Researcher: The starting design is a nanobody against the ribonuclease P protein component from Gammaproteobacteria.

Target: MPRAVSASPRKPFGFPRDHRLLKPDEFRAVFRTGQRVHNRHWMLVVAPGVTGSPARLGLAVSKKCAKRAVDRNRIKRVTRDWFRHAGLQGVDIVVTGKRGVADLSKPELRDSLKRLQRRLGSS

Starting nanobody: QVQLVESGGGLVQAEGSLRLSCLVSGDVSVNFEEGWYRQAPGKQREFVARILSNGSIDYADSVRGRFTISKDNSKKTLYLQMGSLQPEDTAVYYCRLRSLVYYWGQGTQVTVSS

Predicted structure:
Amino acid sequence: MPRAVSASPRKPFGFPRDHRLLKPDEFRAVFRTGQRVHNRHWMLVVAPGVTGSPARLGLAVSKKCAKRAVDRNRIKRVTRDWFRHAGLQGVDIVVTGKRGVADLSKPELRDSLKRLQRRLGSS
Amino acid sequence: QVQLVESGGGLVQAEGSLRLSCLVSGDVSVNFEEGWYRQAPGKQREFVARILSNGSIDYADSVRGRFTISKDNSKKTLYLQMGSLQPEDTAVYYCRLRSLVYYWGQGTQVTVSS
């Protein structure tokens, strides 16, 4: 029987859907109620999530943050990797970049985000 | 490192009072909620009282009117004033801080004798 199209699904999920903020109203809720923490290159907006639910990440990496798609993708990948290893519990977090973030390499982005995390007392 | 340390537990007669303290040490730059939970032998841990970051206070129905939660930011201490204590209030009481992760204290025993 024909099945080629529905072969095994591509599962890029080290970042499953229940760990993501997807809807605009979810982002708005975090921006409205969340606490803002930042350094030179990153801004995090952190709100309490649903009790008993895993932490969720929202990526707010727009053209205002990084004009080139390759830069936005690099920033998004660094952020997803950081989130998978950050050990967050029961929070909704939105991550965006500040002016100049697109100029950083992957190691520089990673190090800057880790330094910000350490200031928050989670590691 | 963030640590929570409870104190003030002990043995008290029914209708008595106790004041629990929870000292929060370490740097806590994100704080959504501070509260008290308790666990009686053989039972699930249950909510007692909390203060949200916006100042709102919630109590479990079983303690409303008898317990008062408060905090002193200068001393980094969360309090639970417990009045009109009954044997069913006997439990280990834990403080909890909700930040990027949940921080728990190790608990303090409260025993109410009849």
């Amino acid at each position: 029987m024909p099945r080629a199209v529905s072969a095994s699904p591509r599962k890029p999920f080290g970042f499953p859907r229940d760990h993501r903020l997807l809807k605009p109203d979810e982002f708005r809720a975090v921006f409205r109620t969340g606490q803002r923490v930042h350094n030179r290159h990153w801004m995090l907006v952190v709100a309490p999530g649903v009790t008993g639910s895993p932490a969720r990440l929202g990526l707010a990496v727009s053209k205002k943050c990084a004009k080139r798609a390759v830069d936005r993708n690099r920033i998004k990948r660094v952020t997803r990797d950081w989130f998978r290893h950050a050990g967050l519990q029961g929070v909704d977090i939105v991550v965006t970049g500040k002016r100049g973030v697109a100029d950083l390499s992957k190691p520089e982005l990673r190090d800057s985000l880790k330094r910000l995390q350490r200031r928050l007392g989670s590691s | 490192q963030v640590q929570l340390v409870e104190s003030g537990g002990g043995l008290v007669q029914a209708e008595g009072s106790l004041r629990l303290s929870c000292l929060v040490s370490g740097d806590v730059s994100v704080n959504f909620e501070e509260g008290w939970y308790r666990q009686a032998p053989g039972k699930q841990r249950e909510f007692v009282a909390r203060i949200l970051s916006n100042g709102s206070i919630d109590y479990a129905d079983s303690v409303r009117g008898r317990f008062t939660i408060s905090k002193d930011n200068s001393k980094k201490t969360l309090y639970l004033q417990m009045g009109s204590l009954q044997p069913e209030d006997t439990a280990v009481y834990y403080c909890r801080l909700r930040s990027l992760v949940y921080y728990w204290g190790q608990g303090t025993q409260v025993t109410v004798s009849s």

How does it sit, numbering each chain sequentially?

Modeller: Mainly through CDR3. Binder Arg98 rests on target Pro48 and hydrogen-bonds to the Gly49 and Gly90 backbone. Binder Leu100 nestles among target Val46, Leu88, Leu120 and Ser122, binder residues 100 to 102 run along target Gln89, and binder Tyr103 bonds to target Gly121. From CDR1, Phe32 lies against the target's strands, while Ser29 bonds to the backbone of target Arg119, in the helix before the C-terminal tail.

All structures and outcomes here are computed, not measured, with each substitution's effect inferred from how a model rates the predicted interface.

Researcher: Taking the best design so far as each candidate's parent, what does Ser29Asp do?

Modeller: It is predicted to weaken binding. Serine bonds to the target's Arg119 backbone, whereas this candidate cannot be placed reliably. Aspartate's side chain cannot donate a hydrogen bond, which may matter here.

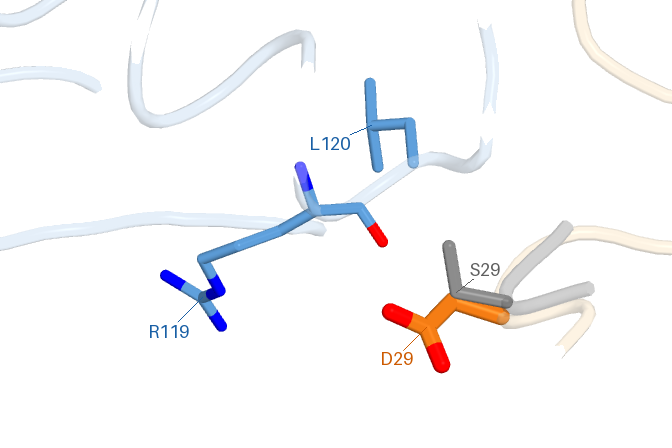
Ser29Asp beside target Arg119 and Leu120, with the old side chain gray, the new one orange and target residues blue. The close-ups each come from a single predicted structure, whose polar contacts are dashed; only those that persist from model to model count as bonds in the text.

Researcher: What about Val28Ser in CDR1, with Ser99Thr and Leu100Ala in CDR3?

Modeller: This candidate outperforms in silico and becomes the parent. The pose shifts. Ala100 gives up much of leucine's packing but keeps its backbone bond to target Gln89 and adds one to Leu120. Thr99 also bonds to target Leu120, where serine made only glancing contacts, and Ser28 edges toward the helix. A smaller residue at 100 may let the backbones meet, though no substitution is isolated.

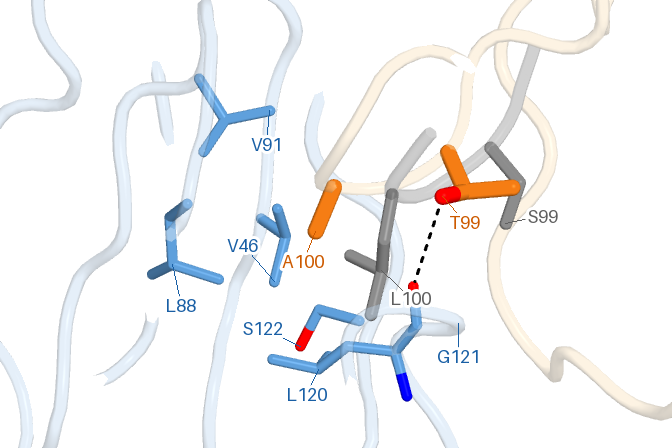
Leu100Ala and Ser99Thr near target Val46, Leu88 and Leu120.

Researcher: And Val101Arg, next door?

Modeller: The predicted effect is neutral, so valine stays. Both side chains lie against target Gln89 and Ser122, and arginine's added bond to the Ser122 backbone brings no evident benefit.

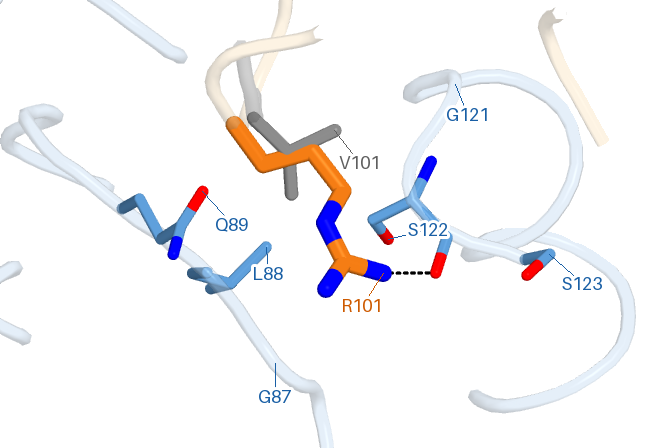
Val101Arg with target Gln89 and Ser122.

Researcher: How does Tyr102Asp fare?

Modeller: It is computed to be unfavorable. Tyrosine leans on target Gln89 and bonds to it through its own backbone, while aspartate merely grazes target Thr51. Binder Val101 also loses its Gln89 contact, and new bonds to target Thr51 apparently do not compensate.

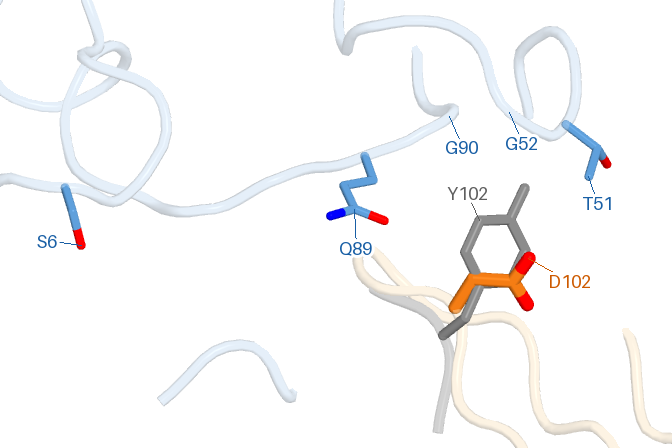
Tyr102Asp near target Thr51, Gln89 and Gly90.

Researcher: What happens with Asn31Val in CDR1?

Modeller: It is predicted to strengthen binding and is carried forward. Either residue bonds to target Gln35 through its backbone. The gains lie nearby: binder Ser28 now bonds to the backbone of target Leu120 and Gly121, and binder Val30 meets Gln35. Branched valine may favor a loop shape that positions these neighbors.

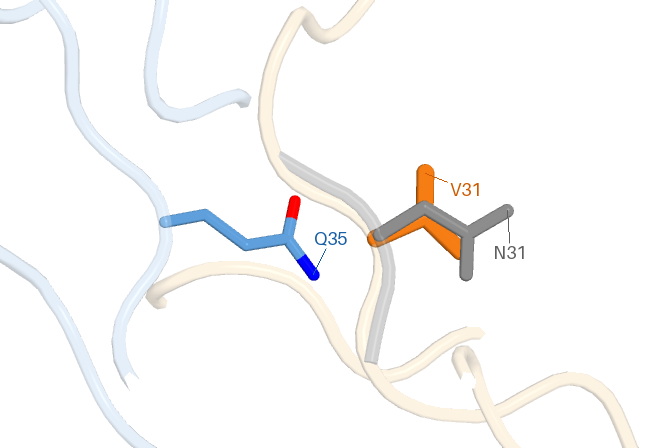
Asn31Val beside target Gln35.

Researcher: Suppose Val31Gly, Arg98Tyr, Ala100Leu and Tyr102Asp come together.

Modeller: That candidate underperforms badly in silico. The parent's residues here hold target Gln35, Pro48, Gln89 and Leu120, but the variant has no dependable placement. Tyr102Asp was unfavorable alone and may contribute.

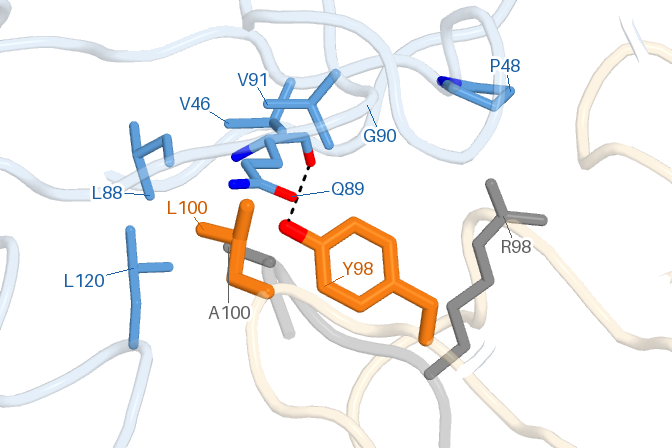
Arg98Tyr and Ala100Leu among target Pro48, Gln89 and Leu120.

Researcher: What does Val101Arg do now that the parent carries Val31?

Modeller: Predicted binding is again essentially unchanged, and the parent stands. Arginine keeps valine's contacts and reaches the backbone of target Gly87, so the position seems to accommodate a long side chain without rewarding it.

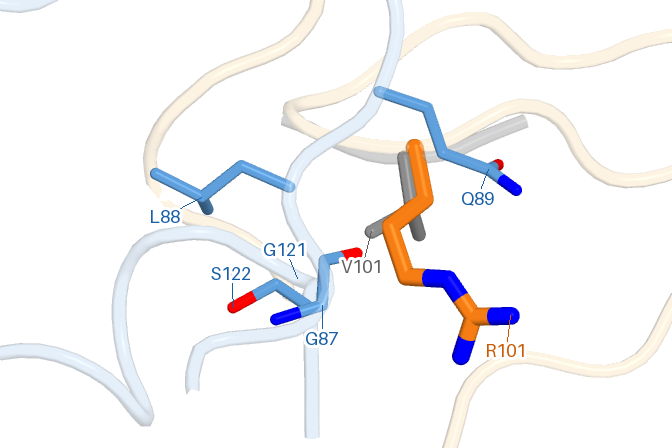
Val101Arg alongside target Gly87, Gln89 and Ser122.

Researcher: And Phe32His, Arg98Lys, Val101Arg and Tyr102Val?

Modeller: The predicted effect is strongly negative, with no trustworthy pose. Binder Phe32 covers target Gln35, Val46, Ala47 and Pro48, a largely nonpolar patch that may suit histidine poorly. Lysine might also miss arginine's backbone bonds, but these causes cannot be separated.

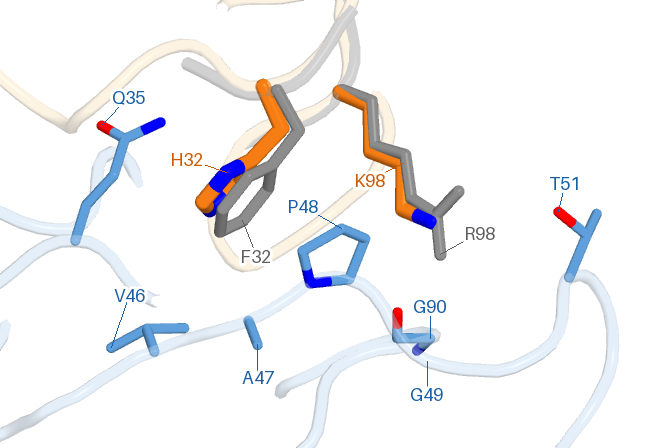
Phe32His and Arg98Lys overlaid on the parent's pose, near target Val46, Pro48 and Gly49.

Researcher: How about Ser53Leu in CDR2, with Arg98Tyr and Ala100His?

Modeller: Binding is predicted to weaken sharply, and the placement becomes uncertain. Binder Ser53 only brushes target Gln35, whereas Ala100 sits against the target's backbone, where histidine is plausibly too bulky.

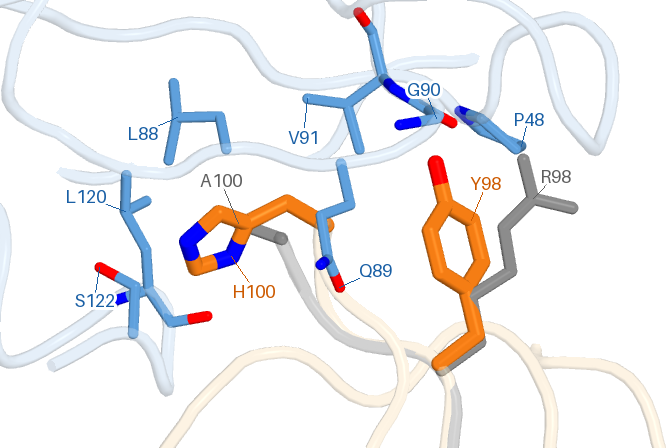
Ala100His and Arg98Tyr superimposed on the parent's pose, with target Pro48, Gln89 and Leu120.

Researcher: What of Ser28Ala, Arg98Lys, Ala100Val and Tyr102Phe?

Modeller: Together they are computed to be highly unfavorable. No reliable pose emerges to explain why. Alanine lacks the hydroxyl that Ser28 offers target Leu120 and Gly121, and valine may crowd position 100.

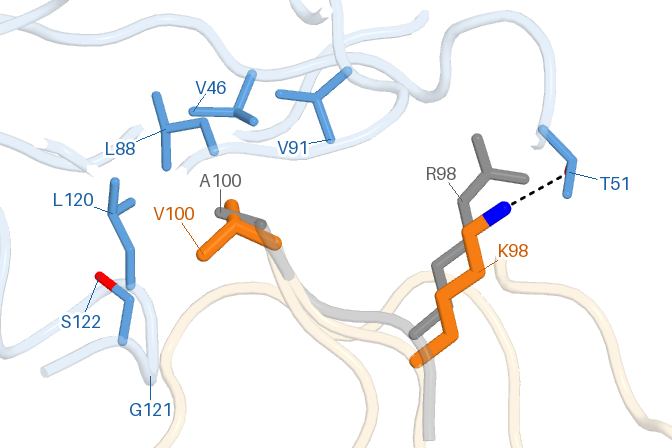
Ala100Val and Arg98Lys near target Thr51, Leu88 and Leu120.

Researcher: Consider Ser28Ala, Ser29Phe, Val30Leu and Ser53Gly.

Modeller: This candidate underperforms by a wide margin in silico. Leu30 adds packing against target Val37 and Val46, but Ala28 and Gly53 make no lasting contact, and Phe29 touches target Arg119 without the former backbone bond. Binder Val31 and Thr99 lose hydrogen bonds too. Extra hydrophobic contact seems a poor exchange for that network.

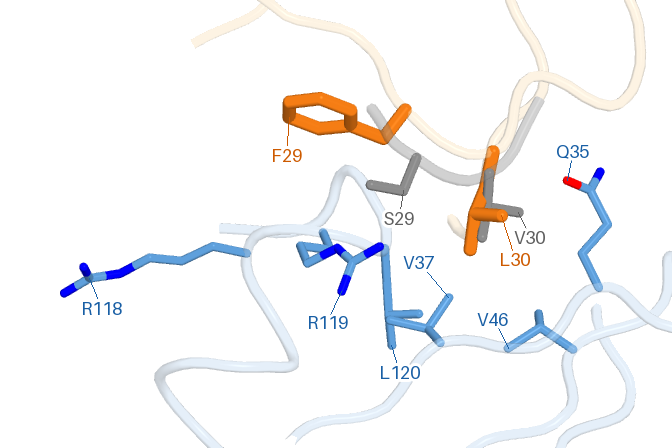
Val30Leu and Ser29Phe with target Val37, Val46 and Arg119.

Researcher: What about Arg98Tyr, Val101Arg, Tyr102Val and Tyr103Trp, all in CDR3?

Modeller: They are predicted to strengthen binding greatly, giving the new parent. Tyr98 preserves arginine's contacts with target Pro48, Gly49 and Gly90 and adds Thr51. Val102 also packs against target Thr51 while retaining the backbone bond to Gln89, and Arg101 sits much as valine did.

Trp103 keeps the bond to target Gly121 and spreads its larger ring over Ser122 and Ser123. Binder Val2 joins in on that tail, although Thr99 loses its bond to target Leu120. Broader coverage of the tail and Thr51 may explain the gain, but credit belongs to the combination.

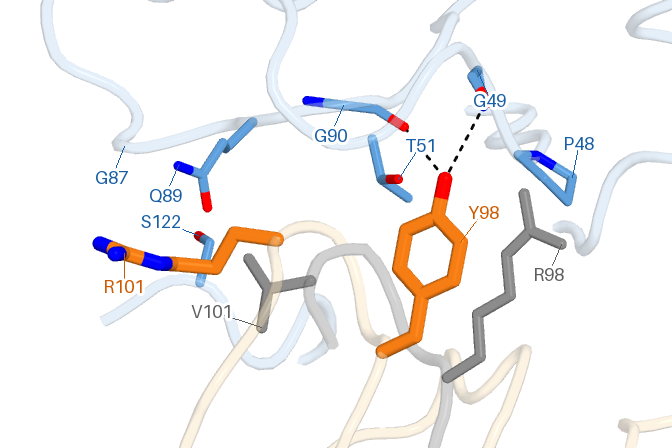
Arg98Tyr and Val101Arg among target Pro48, Thr51, Gln89 and Ser122.

Researcher: From there, Ser29Ile, Val30Gln and Tyr98Leu?

Modeller: The predicted effect is large and negative. Leu98 still touches target Pro48 but has no hydroxyl for the Gly49 and Gly90 backbone. Ile29 loses the bond to target Arg119, and Gln30 trades packing for a bond to target Gln35. The pose shifts, and binder Val2 releases the tail.

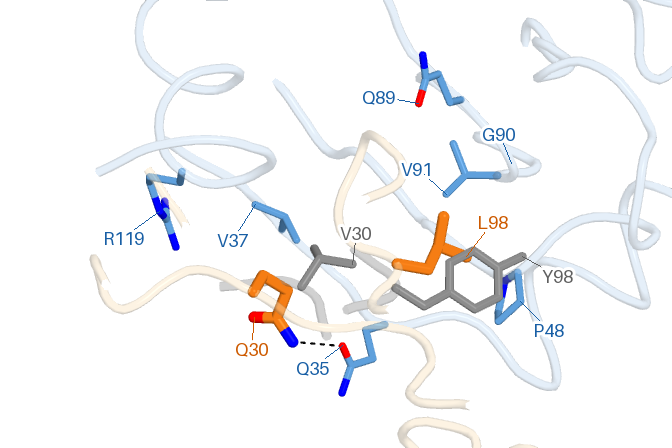
Tyr98Leu and Val30Gln near target Gln35, Pro48 and Gly90.

Researcher: And Ser29Pro, Val30Pro and Thr99Pro?

Modeller: They are computed to be very unfavorable, leaving no credible pose. In the parent, Ser29 bonds to target Arg119 and Thr99 to target Gly121. Proline has no amide hydrogen and restricts the backbone, so it probably disrupts this arrangement.

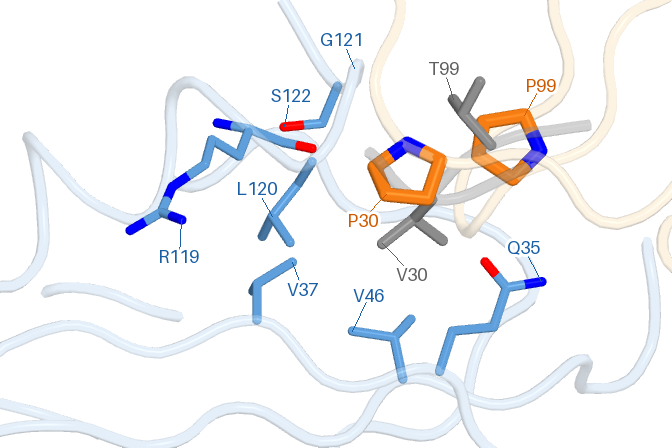
Val30Pro and Thr99Pro laid over the parent's pose, with target Gln35, Val46 and Gly121.

Researcher: How do Ser28Ile, Ser29Val and Ala100Leu compare?

Modeller: They underperform heavily in silico, and the binding geometry is unresolved. The replaced residues all bond to the target's backbone around Arg119 to Gly121. Losing hydroxyls while adding bulk may prevent that close approach.

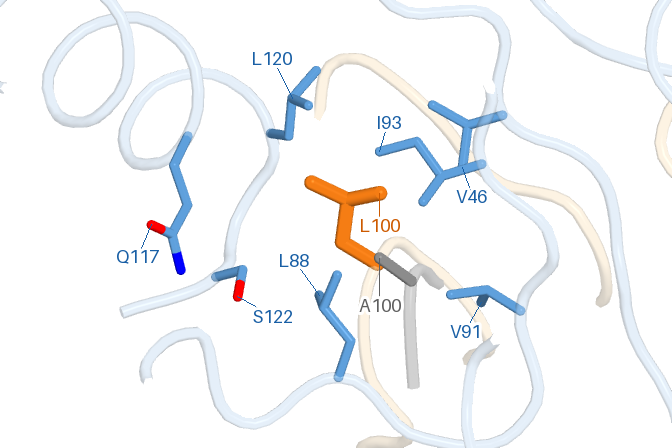
Ala100Leu amid target Val46, Leu88, Val91 and Leu120.

Researcher: What follows from Asp27Asn, Ser28Asp and Ser53Ala?

Modeller: Much weaker binding is predicted. Binder positions 27 and 53 have little contact either way. Asp28, however, loses serine's bonds to target Leu120 and Gly121, and binder Val2 leaves the tail. That makes Ser28Asp the likeliest cause, though it is not isolated.

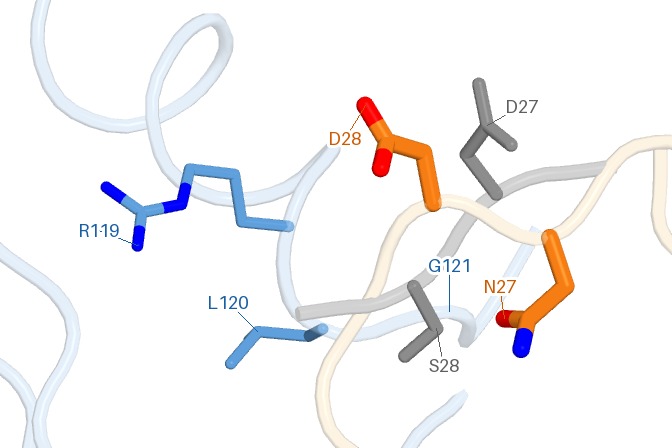
Ser28Asp and Asp27Asn beside target Arg119, Leu120 and Gly121.

Researcher: And Arg101Ser alone?

Modeller: Its predicted effect is negative. Arginine lies along target Gln89 and Ser122, which serine only skims, and binder Tyr98 and Val102 lose their packing against target Thr51. Since valine matched arginine earlier, packing surface probably matters more than charge.

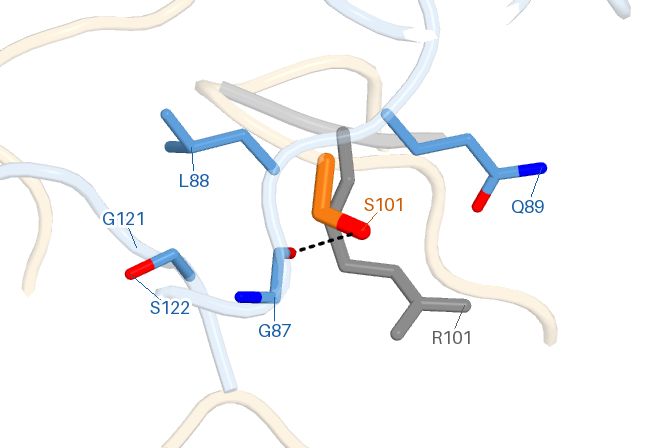
Arg101Ser near target Gln89 and Ser122.

Researcher: What does Ser29Thr do?

Modeller: It comes out level with the parent in silico, so serine stays. Threonine keeps the backbone bond to target Arg119 but loses the packing there, while binder Ser28 and Val30 gain bonds to that residue. These changes may offset each other.

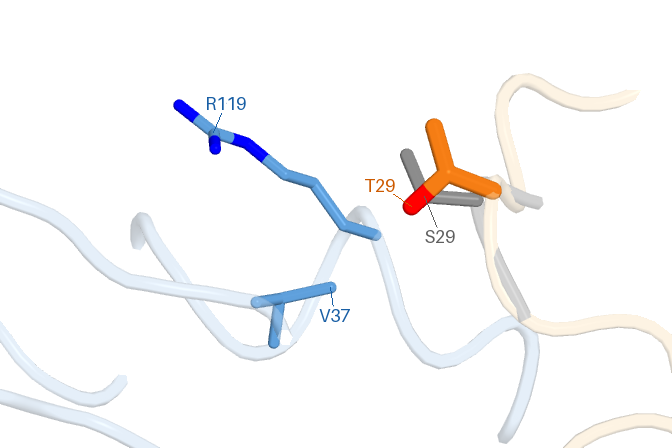
Ser29Thr with target Val37 and Arg119.

Researcher: Which design is best overall?

Modeller: The one carrying Val28Ser, Asn31Val, Arg98Tyr, Ser99Thr, Leu100Ala, Val101Arg, Tyr102Val and Tyr103Trp. It far outperforms the start in silico, with a confidently predicted interface.

Its sequence: QVQLVESGGGLVQAEGSLRLSCLVSGDSSVVFEEGWYRQAPGKQREFVARILSNGSIDYADSVRGRFTISKDNSKKTLYLQMGSLQPEDTAVYYCRLYTARVWWGQGTQVTVSS

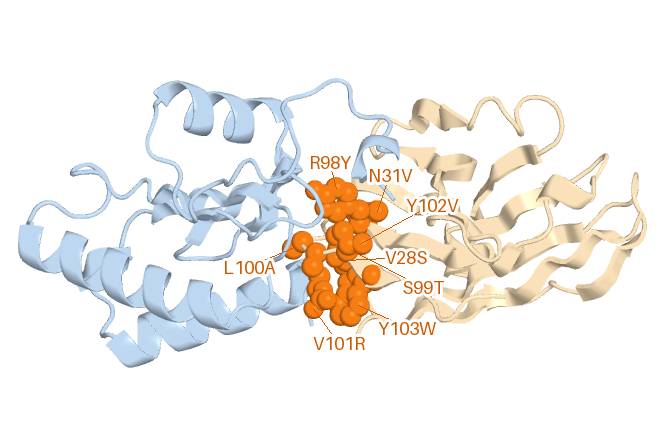
The whole final complex, with the target pale blue, the binder pale orange and side chains that differ from the start as orange spheres.

Researcher: So what does this target want from a binder?

Modeller: The predictions favor hydrogen bonds to its exposed backbone, especially from Arg119 to Ser123 and at Gly49, Gln89 and Gly90. In the binder's CDR1, that means serine at 28, serine or threonine at 29 and valine at 31, with Val30 and Phe32 covering the target's strands.

In CDR3, they favor a long hydrogen-bond donor at 98, tyrosine or arginine, then threonine at 99 and a small alanine at 100. Position 101 needs enough side chain to pack, as valine or arginine provides. Valine or tyrosine suits 102, and tryptophan at 103 covers the tail alongside framework Val2. Several of these preferences rest on combined substitutions.

They argue against aspartate at 29 or 102 and serine at 101, and, less directly, against replacing Ser28, enlarging Ala100 or putting prolines in the contact loops. Added hydrophobic packing is not favored when it costs hydrogen bonds to the target's backbone.